# Side-chain substitutions in an antibody Fv modelled against a CcdB family protein

A strand methionine stands out at this site on the target, a CcdB family protein from Sphingomonas sp. It offers the starting antibody Fv both a backbone hydrogen bond and a flexible, nonpolar side chain to rest against.

Target sequence: MAQFDAVKLRSGEFVVVLQSDLVDYLPTRLVAPLVPIDEAPSKVDRLNPIVTIDGRQYLIAVHLAATVPARQIGPTEMMLRDYDFMIKAALDILISGF

Starting Fv: VH: QVQLVQSGAEVKKPGSSVKVSCKASGYTFTMYQIHWVRQAPGQGLEWMGWIRPSDGKTQYNEKFKGRVTITADKSTSTAYMELSSLRSEDTAVYYCARSLSGLYYWGQGTTVTVSS VL: DIQMTQSPSSLSASVGDRVTITCKASQNDDIWVAWYQQKPGKAPKSLISSTSTLQSGVPSRFSGSGSGTDFTLTISSLQPEDFATYFCQQDYDHLYTFGQGTKVEIK

This is the structural model for those sequences.
């Protein structure tokens, strides 16, 4: 499991790991929901990057970021590292306003 | 449609090396790990290792560490598995497979025969 | 290393039977398990990921369950096409060990 991996929680929900690999020894992980666009709220702004995975669109709900215990994180489903600048830009908006 | 197409069958002498290719198509190559799994005749599945194509990071089964090298070429969407110092017990079908939660997509397999 | 021990190693069953295959991890009760079906001369087919998630295109008669070190694949009503060898696999973190396999044969 690495930063920007899409993982399934034990609850069955999909999330993207925002936590840096440098602090992967912590017992918690900062994550944001990964939701198919057709099941997401209609709000698309700079806080909600849209990524394409195998021809289907997903929204990353950065504004709903939360911390989960590391042991609740299941196997990596896919790696979204190529979207790192897009996801970081959304985090910058949430944390810094720009 | 996701496809993993492997190189053809090989016959090798003990002590030599083999390099099997696995060409991926139908998906974004850097989004998924490629795993290598082998199966000796009449035996079970044996995980050999994986590669993360985005940065080349690998993890190997300790049984094969020192003899196996897994690589990936992002420009051709191709993964490679090289096994050195071959022995007769390395005779097996070698598979590549994709997915991080369950290996859902499999190559057709590459038969490697090691005989003197 | 975590060892995955399947039981039984083989079984004989009739069409329509309920079949249960177990897989036991040697340690680490926070693992996730995948299940595969393999027919002779074919690559393995993924049935279950993440312990209980049915893979796309897999019939609903297959189900997975378990927690801790004990995991189960169940076939609720065996069909002629289900005679095959079944493997469990630990697929969490960096360990991907397969069980030894369970051969399901026609009675």
């Amino acid at each position: 499991m690495a930063q920007f991996d899409a993982v399934k929680l034990r609850s069955g929900e999909f999330v993207v790991v925002l936590q840096s690999d440098l602090v992967d020894y912590l017992p918690t992980r900062l994550v944001a929901p990964l939701v198919p666009i057709d099941e997401a709220p209609s709000k698309v702004d700079r806080l909600n990057p849209i990524v394409t995975i195998d021809g289907r669109q997903y929204l990353i709900a950065v504004h709903l970021a939360a911390t989960v215990p590391a042991r609740q994180i299941g196997p990596t489903e896919m790696m979204l590292r190529d979207y790192d600048f897009m996801i970081k830009a959304a985090l910058d908006i949430l944390i810094s306003g720009f | 449609q996701v496809q993993l197409v492997q190189s053809g069958a090989e016959v090798k002498k003990p002590g030599s090396s083999v390099k099997v290719s696995c060409k991926a198509s139908g998906y974004t190559f850097t989004m998924y790990q490629i795993h290598w799994v082998r199966q000796a005749p009449g035996q079970g599945l044996e995980w050999m290792g994986w590669i993360r194509p985005s940065d080349g990071k690998t993890q190997y089964n300790e049984k094969f560490k020192g003899r196996v090298t897994i690589t990936a070429d992002k420009s051709t969407s191709t993964a490679y598995m090289e096994l050195s110092s071959l022995r007769s017990e390395d005779t097996a079908v070698y598979y590549c497979a994709r997915s991080l939660s369950g290996l859902y997509y499999w190559g057709q397999g590459t038969t490697v025969t090691v005989s003197s | 290393d975590i060892q995955m021990t399947q039981s039984p190693s083989s079984l004989s069953a009739s069409v329509g039977d309920r079949v249960t295959i177990t897989c036991k991890a040697s340690q680490n009760d926070d693992i996730w398990v995948a299940w595969y079906q393999q027919k002779p001369g074919k690559a393995p087919k993924s049935l279950i990921s993440s312990t209980s998630t049915l893979q796309s295109g897999v019939p609903s008669r297959f189900s997975g369950s378990g927690s801790g070190t004990d995991f189960t694949l169940t076939i609720s009503s065996l069909q002629p096409e289900d005679f095959a060898t079944y493997f469990c696999q630990q697929d969490y973190d960096h360990l991907y060990t397969f069980g030894q396999g369970t051969k399901v044969e026609i009675k």

All structures and binding outcomes described here are computational predictions for the interface, not measurements. Numbering is sequential along each chain. Antibody residues are labelled heavy or light, and unlabelled residues belong to the target. Each variant is built on and compared with the baseline, the best design up to that point, and its substitutions are carried forward only where stated.

## 1. Heavy p.Thr30Glu / light p.Ile31Val

Heavy Thr30 in CDR-H1 hydrogen-bonds to Asp82, while light Ile31 in CDR-L1 grazes Arg10. Predicted binding is greatly reduced, and no reliable pose emerges. Glutamate probably replaces a hydrogen-bond donor with a charge that repels Asp82, although neither substitution is tested alone.

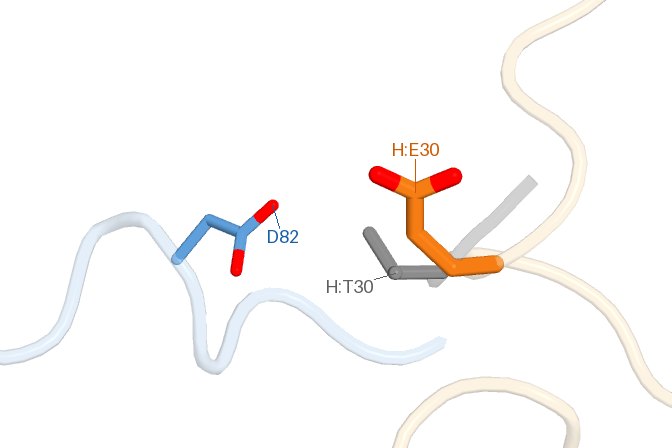
Heavy p.Thr30Glu beside Asp82, with the old side chain in gray, the new one in orange and the target in blue. Only one of the repeated predictions is pictured each time, with dashes for its possible hydrogen bonds; the discussion ignores those that don't recur across predictions.

## 2. Heavy p.Ser101Tyr

In CDR-H3, heavy Ser101 forms a hydrogen bond with Glu77. The tyrosine variant is a poorer predicted binder. It cannot be placed with confidence, but the ring may be too bulky for a position so near the target.

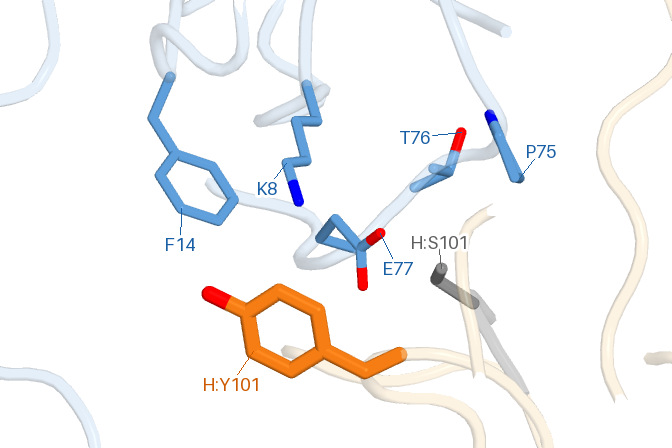
Heavy p.Ser101Tyr with Lys8, Phe14, Pro75, Thr76 and Glu77.

## 3. Heavy p.Arg52Trp

Heavy Arg52 in CDR-H2 lies against Met79. Tryptophan is expected to reduce affinity sharply. The resulting pose is uncertain; plausibly, a rigid indole cannot follow the surface as the flexible, charged arginine does.

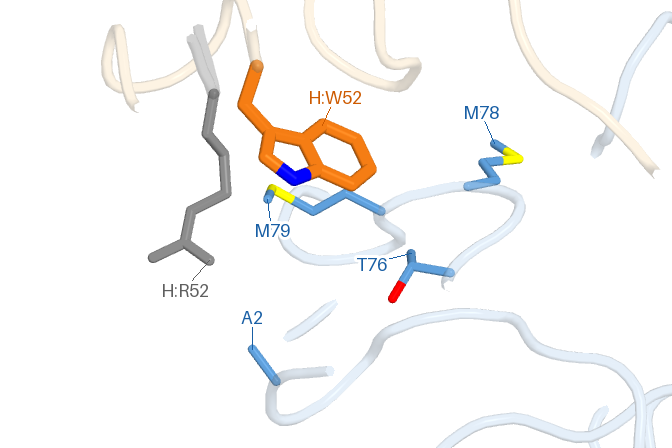
Heavy p.Arg52Trp with Ala2, Thr76, Met78 and Met79.

## 4. Light p.Trp32Tyr

Light Trp32 in CDR-L1 covers the loop residues Arg10, Gly74 and Pro75. The substitution is predicted to be very harmful, leaving no dependable model of the complex. A single ring is probably too small to span both target loops.

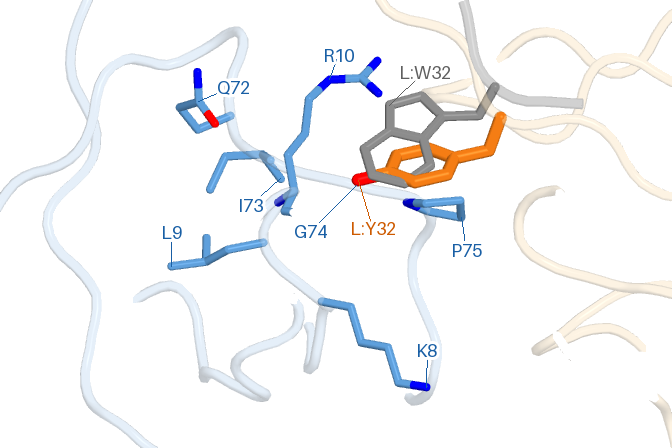
Light p.Trp32Tyr with neighbours including Arg10, Ile73, Gly74 and Pro75.

## 5. Heavy p.Gln33Leu / light p.Tyr92Thr

Heavy Gln33 in CDR-H1 contacts Met79, and light Tyr92 in CDR-L3 brushes Ile73. Predicted binding is essentially unchanged, so the baseline stands. Leucine keeps the Met79 contact, threonine finds no consistent partner, and light Asp93 gains a hydrogen bond to the Met1 backbone. Neither original side chain appears essential.

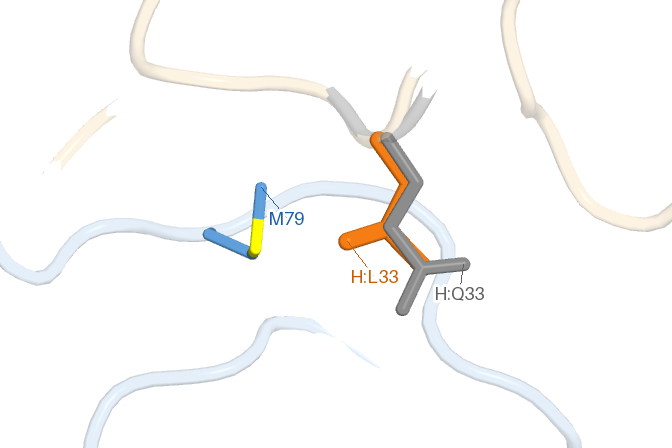
Heavy p.Gln33Leu beside Met79.

## 6. Heavy p.Leu100Arg

Heavy Leu100 in CDR-H3 rests on Thr76 and Glu77. With arginine, predicted binding is improved, and this variant becomes the baseline. The new side chain forms a salt bridge with target Asp54. A long, positively charged residue seems to suit this acidic patch better than a purely nonpolar one.

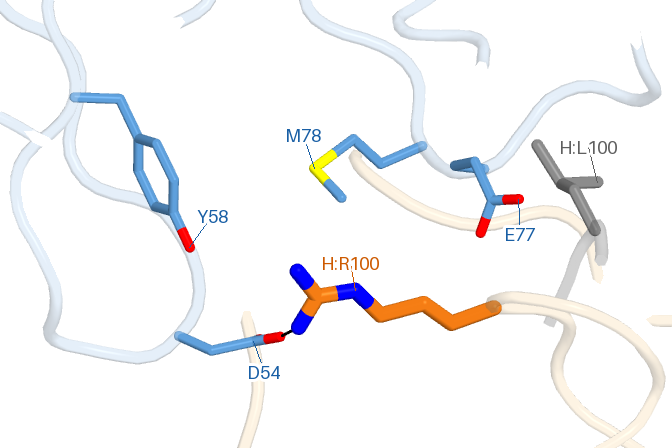
Heavy p.Leu100Arg with target Asp54, Tyr58, Glu77 and Met78, the old binder superposed on the new pose.

## 7. Heavy p.Tyr32Lys

Heavy Tyr32 in CDR-H1 hydrogen-bonds to target Asp54 and leans on Met78. Lysine gives a much poorer predicted binder, with no trustworthy pose. A positive charge near the aspartate apparently cannot replace a ring that both covers the methionine and positions a hydroxyl.

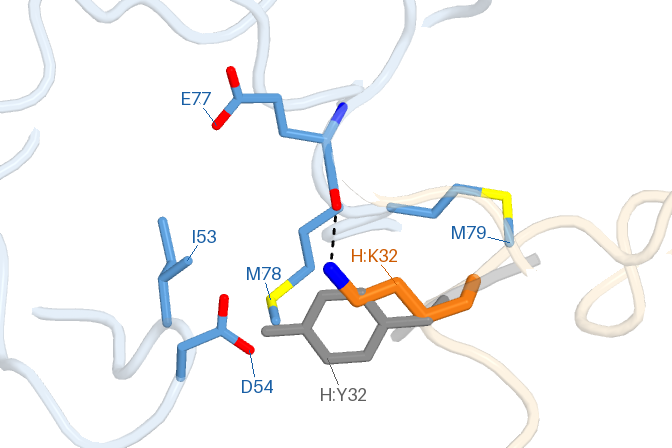
Heavy p.Tyr32Lys with target Ile53, Asp54, Glu77, Met78 and Met79.

## 8. Light p.Ile31Leu

Light Ile31 makes only marginal contact with Arg10. Leucine is predicted to be harmless but is not retained. It stays equally peripheral, which probably explains the tolerance, while neighbouring light Asp30 picks up a contact with Arg71.

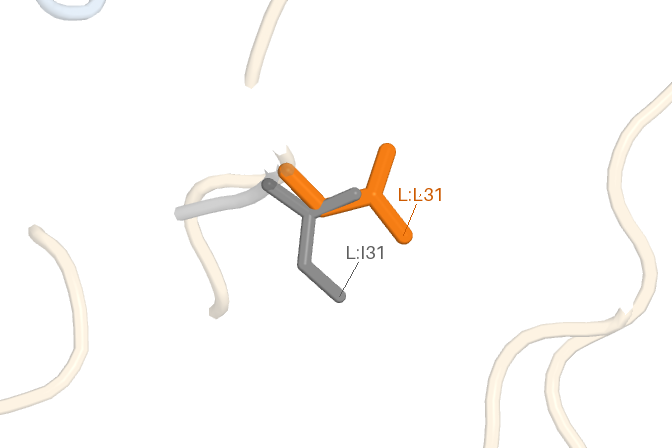
Light p.Ile31Leu, with no target residue near enough to draw.

## 9. Light p.Ile31Tyr

The same isoleucine, at the fringe of Arg10, is exchanged for an aromatic residue. Predicted binding stays about level, and the baseline is kept. Tyrosine also just skims Arg10, while heavy Met31 gains contact with Tyr83. This light-chain position seems to have room to spare but little to grip.

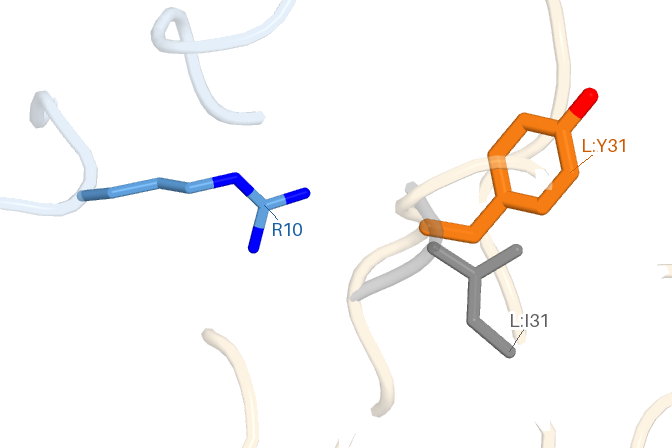
Light p.Ile31Tyr beside Arg10.

## 10. Heavy p.Ser101Ala

In the baseline, heavy Ser101 hydrogen-bonds to Glu77 through both backbone and side chain. Alanine is expected to enhance affinity and is carried forward. It sits against Glu77 and makes a main-chain hydrogen bond with the Thr76 backbone, while light Trp32 gains a hydrogen bond to the Ile73 backbone. The hydroxyl is evidently dispensable, and a methyl group may let the loop settle more snugly.

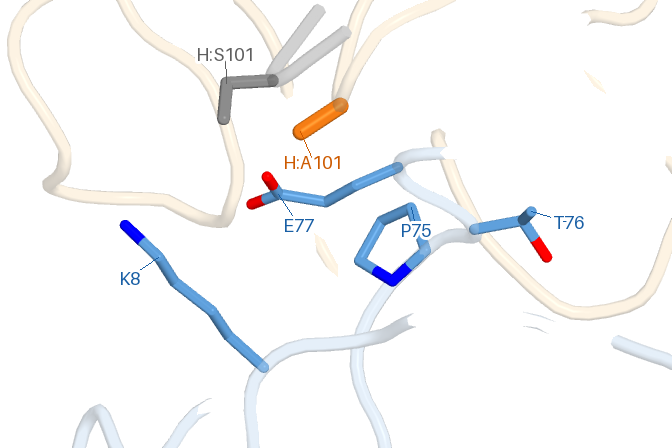
Heavy p.Ser101Ala with Lys8, Pro75, Thr76 and Glu77.

## 11. Heavy p.Ser54Asp

Heavy Ser54 in CDR-H2 scarcely reaches Arg81. The aspartate variant is a better predicted binder and takes over as baseline. Heavy Asp54 forms a salt bridge with Arg81 and contacts Met79, so charge pairing is the likely benefit.

Elsewhere, heavy Arg52 gains a salt bridge with Asp5, heavy Asp55 meets Arg81, and light Trp32 reaches Leu9. Heavy Gln33 loses its packing against Met79, and heavy Ala101 its backbone bond to Thr76.

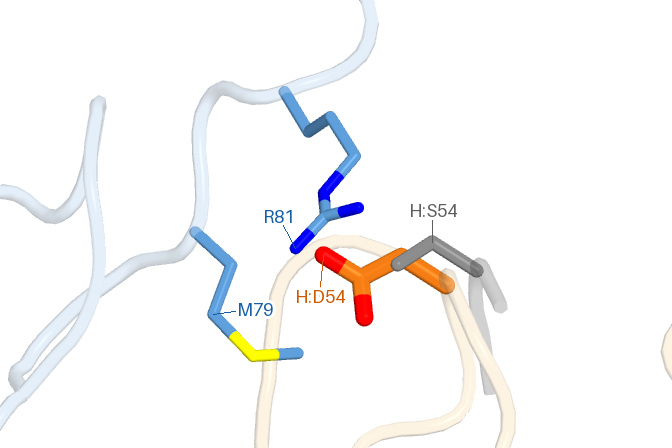
Heavy p.Ser54Asp with Met79 and Arg81.

## 12. Heavy p.Met31Ser / heavy p.Gln33Tyr

Heavy Met31 in CDR-H1 contacts Ile53 and pairs its backbone with that of Met79; heavy Gln33 now only grazes Thr76 and Met79. Together, the substitutions are predicted to be strongly harmful.

Serine keeps the backbone bond and touches Met78, while tyrosine hydrogen-bonds to Asp5 and lies against Thr76 and Met79. CDR-H3 gains contacts too. However, the heavy Thr30 bond to Asp82, the heavy Arg52 bridge to Asp5 and the heavy Asp54 contact with Met79 all disappear. Tyrosine may displace its neighbours, or the methionine's packing may be missed; this variant cannot distinguish the two.

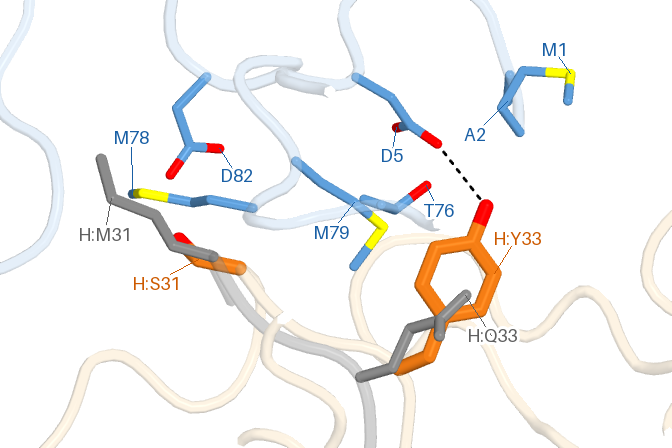
Heavy p.Met31Ser / heavy p.Gln33Tyr with neighbours including Asp5, Thr76, Met78, Met79 and Asp82.

## 13. Heavy p.Ala101Phe / light p.Trp32Phe

Heavy Ala101 is in faint contact with Glu77, and light Trp32 spreads over Leu9, Arg10, Ile73, Gly74 and Pro75. Predicted binding is reduced.

Heavy Phe101 reaches Lys8, Phe14, Glu77 and Met78, with a backbone hydrogen bond to Glu77, and heavy Arg98 and heavy Arg100 gain salt bridges to target Asp54. Light Phe32 keeps the tryptophan's partners except Leu9, and heavy Asp55 leaves Arg81. These contacts do not readily explain the decline. Extra bulk in CDR-H3 and a smaller ring in CDR-L1 could each contribute.

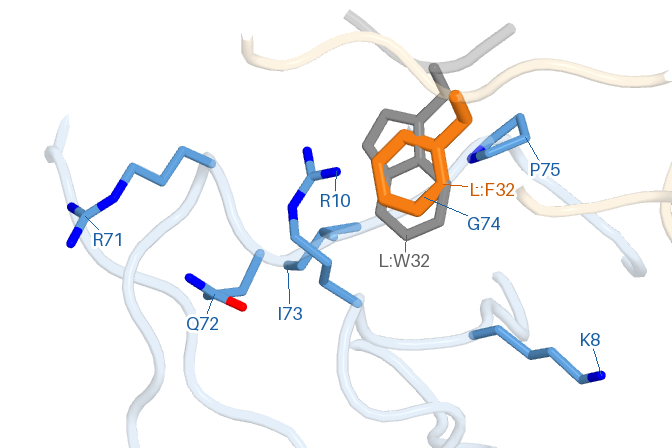
Light p.Trp32Phe with neighbours including Arg10, Ile73, Gly74 and Pro75.

## 14. Light p.Asp91Leu / light p.Tyr92Glu

In CDR-L3, light Asp91 rests on Pro75, while light Tyr92 skims Ala70, Arg71, Ile73 and Pro75. The pair is predicted to be helpful, and both enter the baseline.

Leucine stays on Pro75, and glutamate has no persistent partner. Heavy Arg100 now lies along Glu77 and Met78 and forms a salt bridge with Glu77, while light Trp32 loses Leu9. A nonpolar side chain plausibly suits the proline ring better than a carboxylate does, but neither substitution can be credited separately.

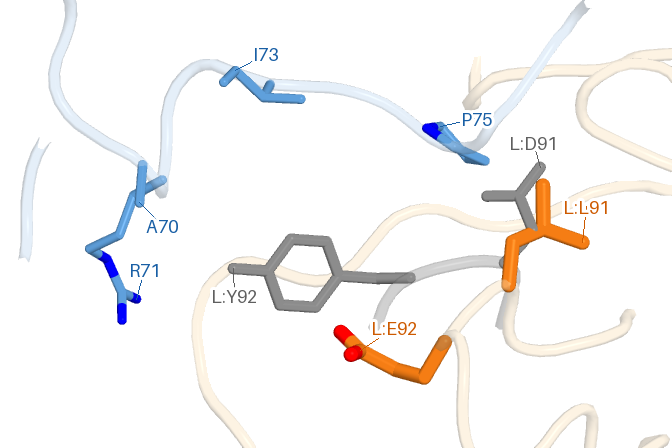
Light p.Asp91Leu / light p.Tyr92Glu with Ala70, Arg71, Ile73 and Pro75.

## 15. Heavy p.Ala101Ile

Heavy Ala101 now nestles against Pro75 and Glu77 and again bonds to the Thr76 backbone. Isoleucine is expected to reduce affinity. It retains only the Glu77 contact, and heavy Arg100 loses Met78, although light Trp32 regains Leu9. The branched side chain probably holds the loop away from the target backbone.

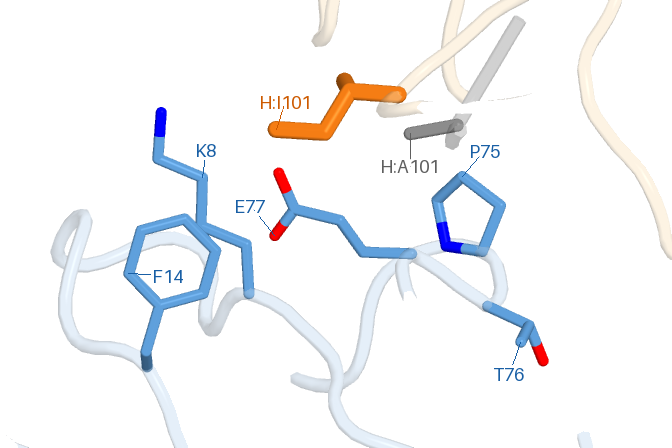
Heavy p.Ala101Ile with Lys8, Phe14, Pro75, Thr76 and Glu77.

## 16. Heavy p.Arg100Tyr / light p.Asp30Tyr

Heavy Arg100 contacts Met78 and pairs with the charge of Glu77; light Asp30 in CDR-L1 hydrogen-bonds through its backbone to Arg10. This variant is a poorer predicted binder.

Light Tyr30 preserves the backbone bond and adds contact with Arg71, but heavy Tyr100 hardly reaches Glu77. Heavy Ala101 trades its packing and its Thr76 bond for a backbone hydrogen bond to Glu77. Loss of the salt bridge is a likely cause, though the two substitutions are not separated.

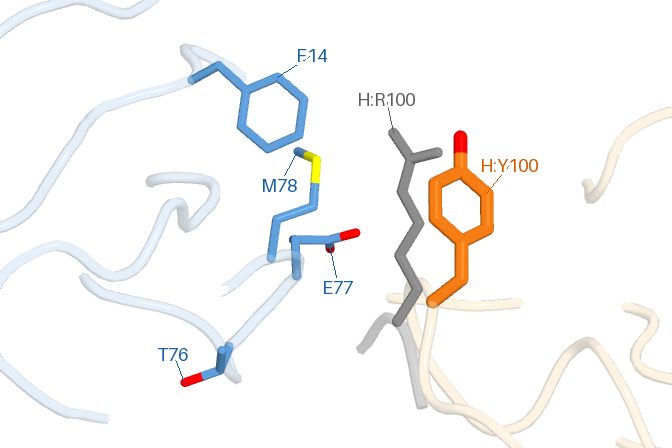
Heavy p.Arg100Tyr with Phe14, Thr76, Glu77 and Met78.

## Final design and target preferences

Variant 14 is the best design overall, a far better predicted binder than the starting Fv, with a confidently modelled interface. It carries p.Ser54Asp / p.Leu100Arg / p.Ser101Ala in the heavy chain and p.Asp91Leu / p.Tyr92Glu in the light chain.

Final Fv: VH: QVQLVQSGAEVKKPGSSVKVSCKASGYTFTMYQIHWVRQAPGQGLEWMGWIRPDDGKTQYNEKFKGRVTITADKSTSTAYMELSSLRSEDTAVYYCARSRAGLYYWGQGTTVTVSS VL: DIQMTQSPSSLSASVGDRVTITCKASQNDDIWVAWYQQKPGKAPKSLISSTSTLQSGVPSRFSGSGSGTDFTLTISSLQPEDFATYFCQQLEDHLYTFGQGTKVEIK

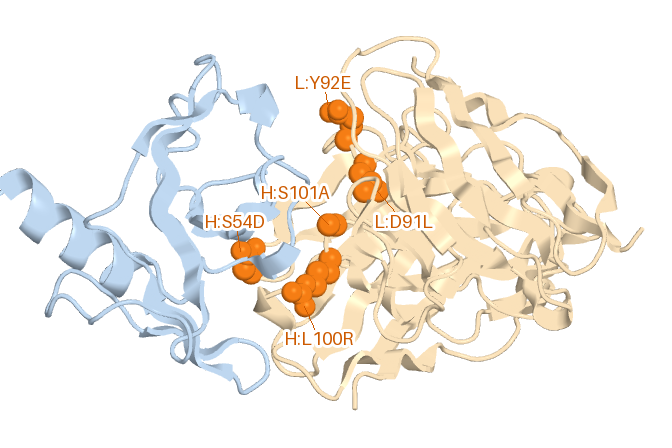
The final complex, with the target in pale blue, the Fv in pale orange and side chains that differ from the start as orange spheres.

The predictions favor two aromatic anchors: light Trp32 across Arg10 and the Ile73–Pro75 loop, and heavy Tyr32 against Met78 and target Asp54. Nearby, heavy Met31 pairs with the Met79 backbone and heavy Thr30 hydrogen-bonds to Asp82. Both appear worth keeping, as does nonpolar light Leu91 on Pro75, although that evidence comes from paired substitutions.

They also favor charges matched to their surroundings: heavy Arg100 at the acidic patch of target Asp54 and Glu77, heavy Asp54 at Arg81, and heavy Arg52 lying over Met79 to reach Asp5. Heavy position 101 does best with a small side chain, alanine being the preferred one among those tried.

The predictions argue against bulk at heavy position 101, against shrinking or removing either aromatic anchor, against tryptophan in place of heavy Arg52, and probably against an acid facing Asp82. Light position 31 tolerates leucine or tyrosine but offers no predicted gain from either.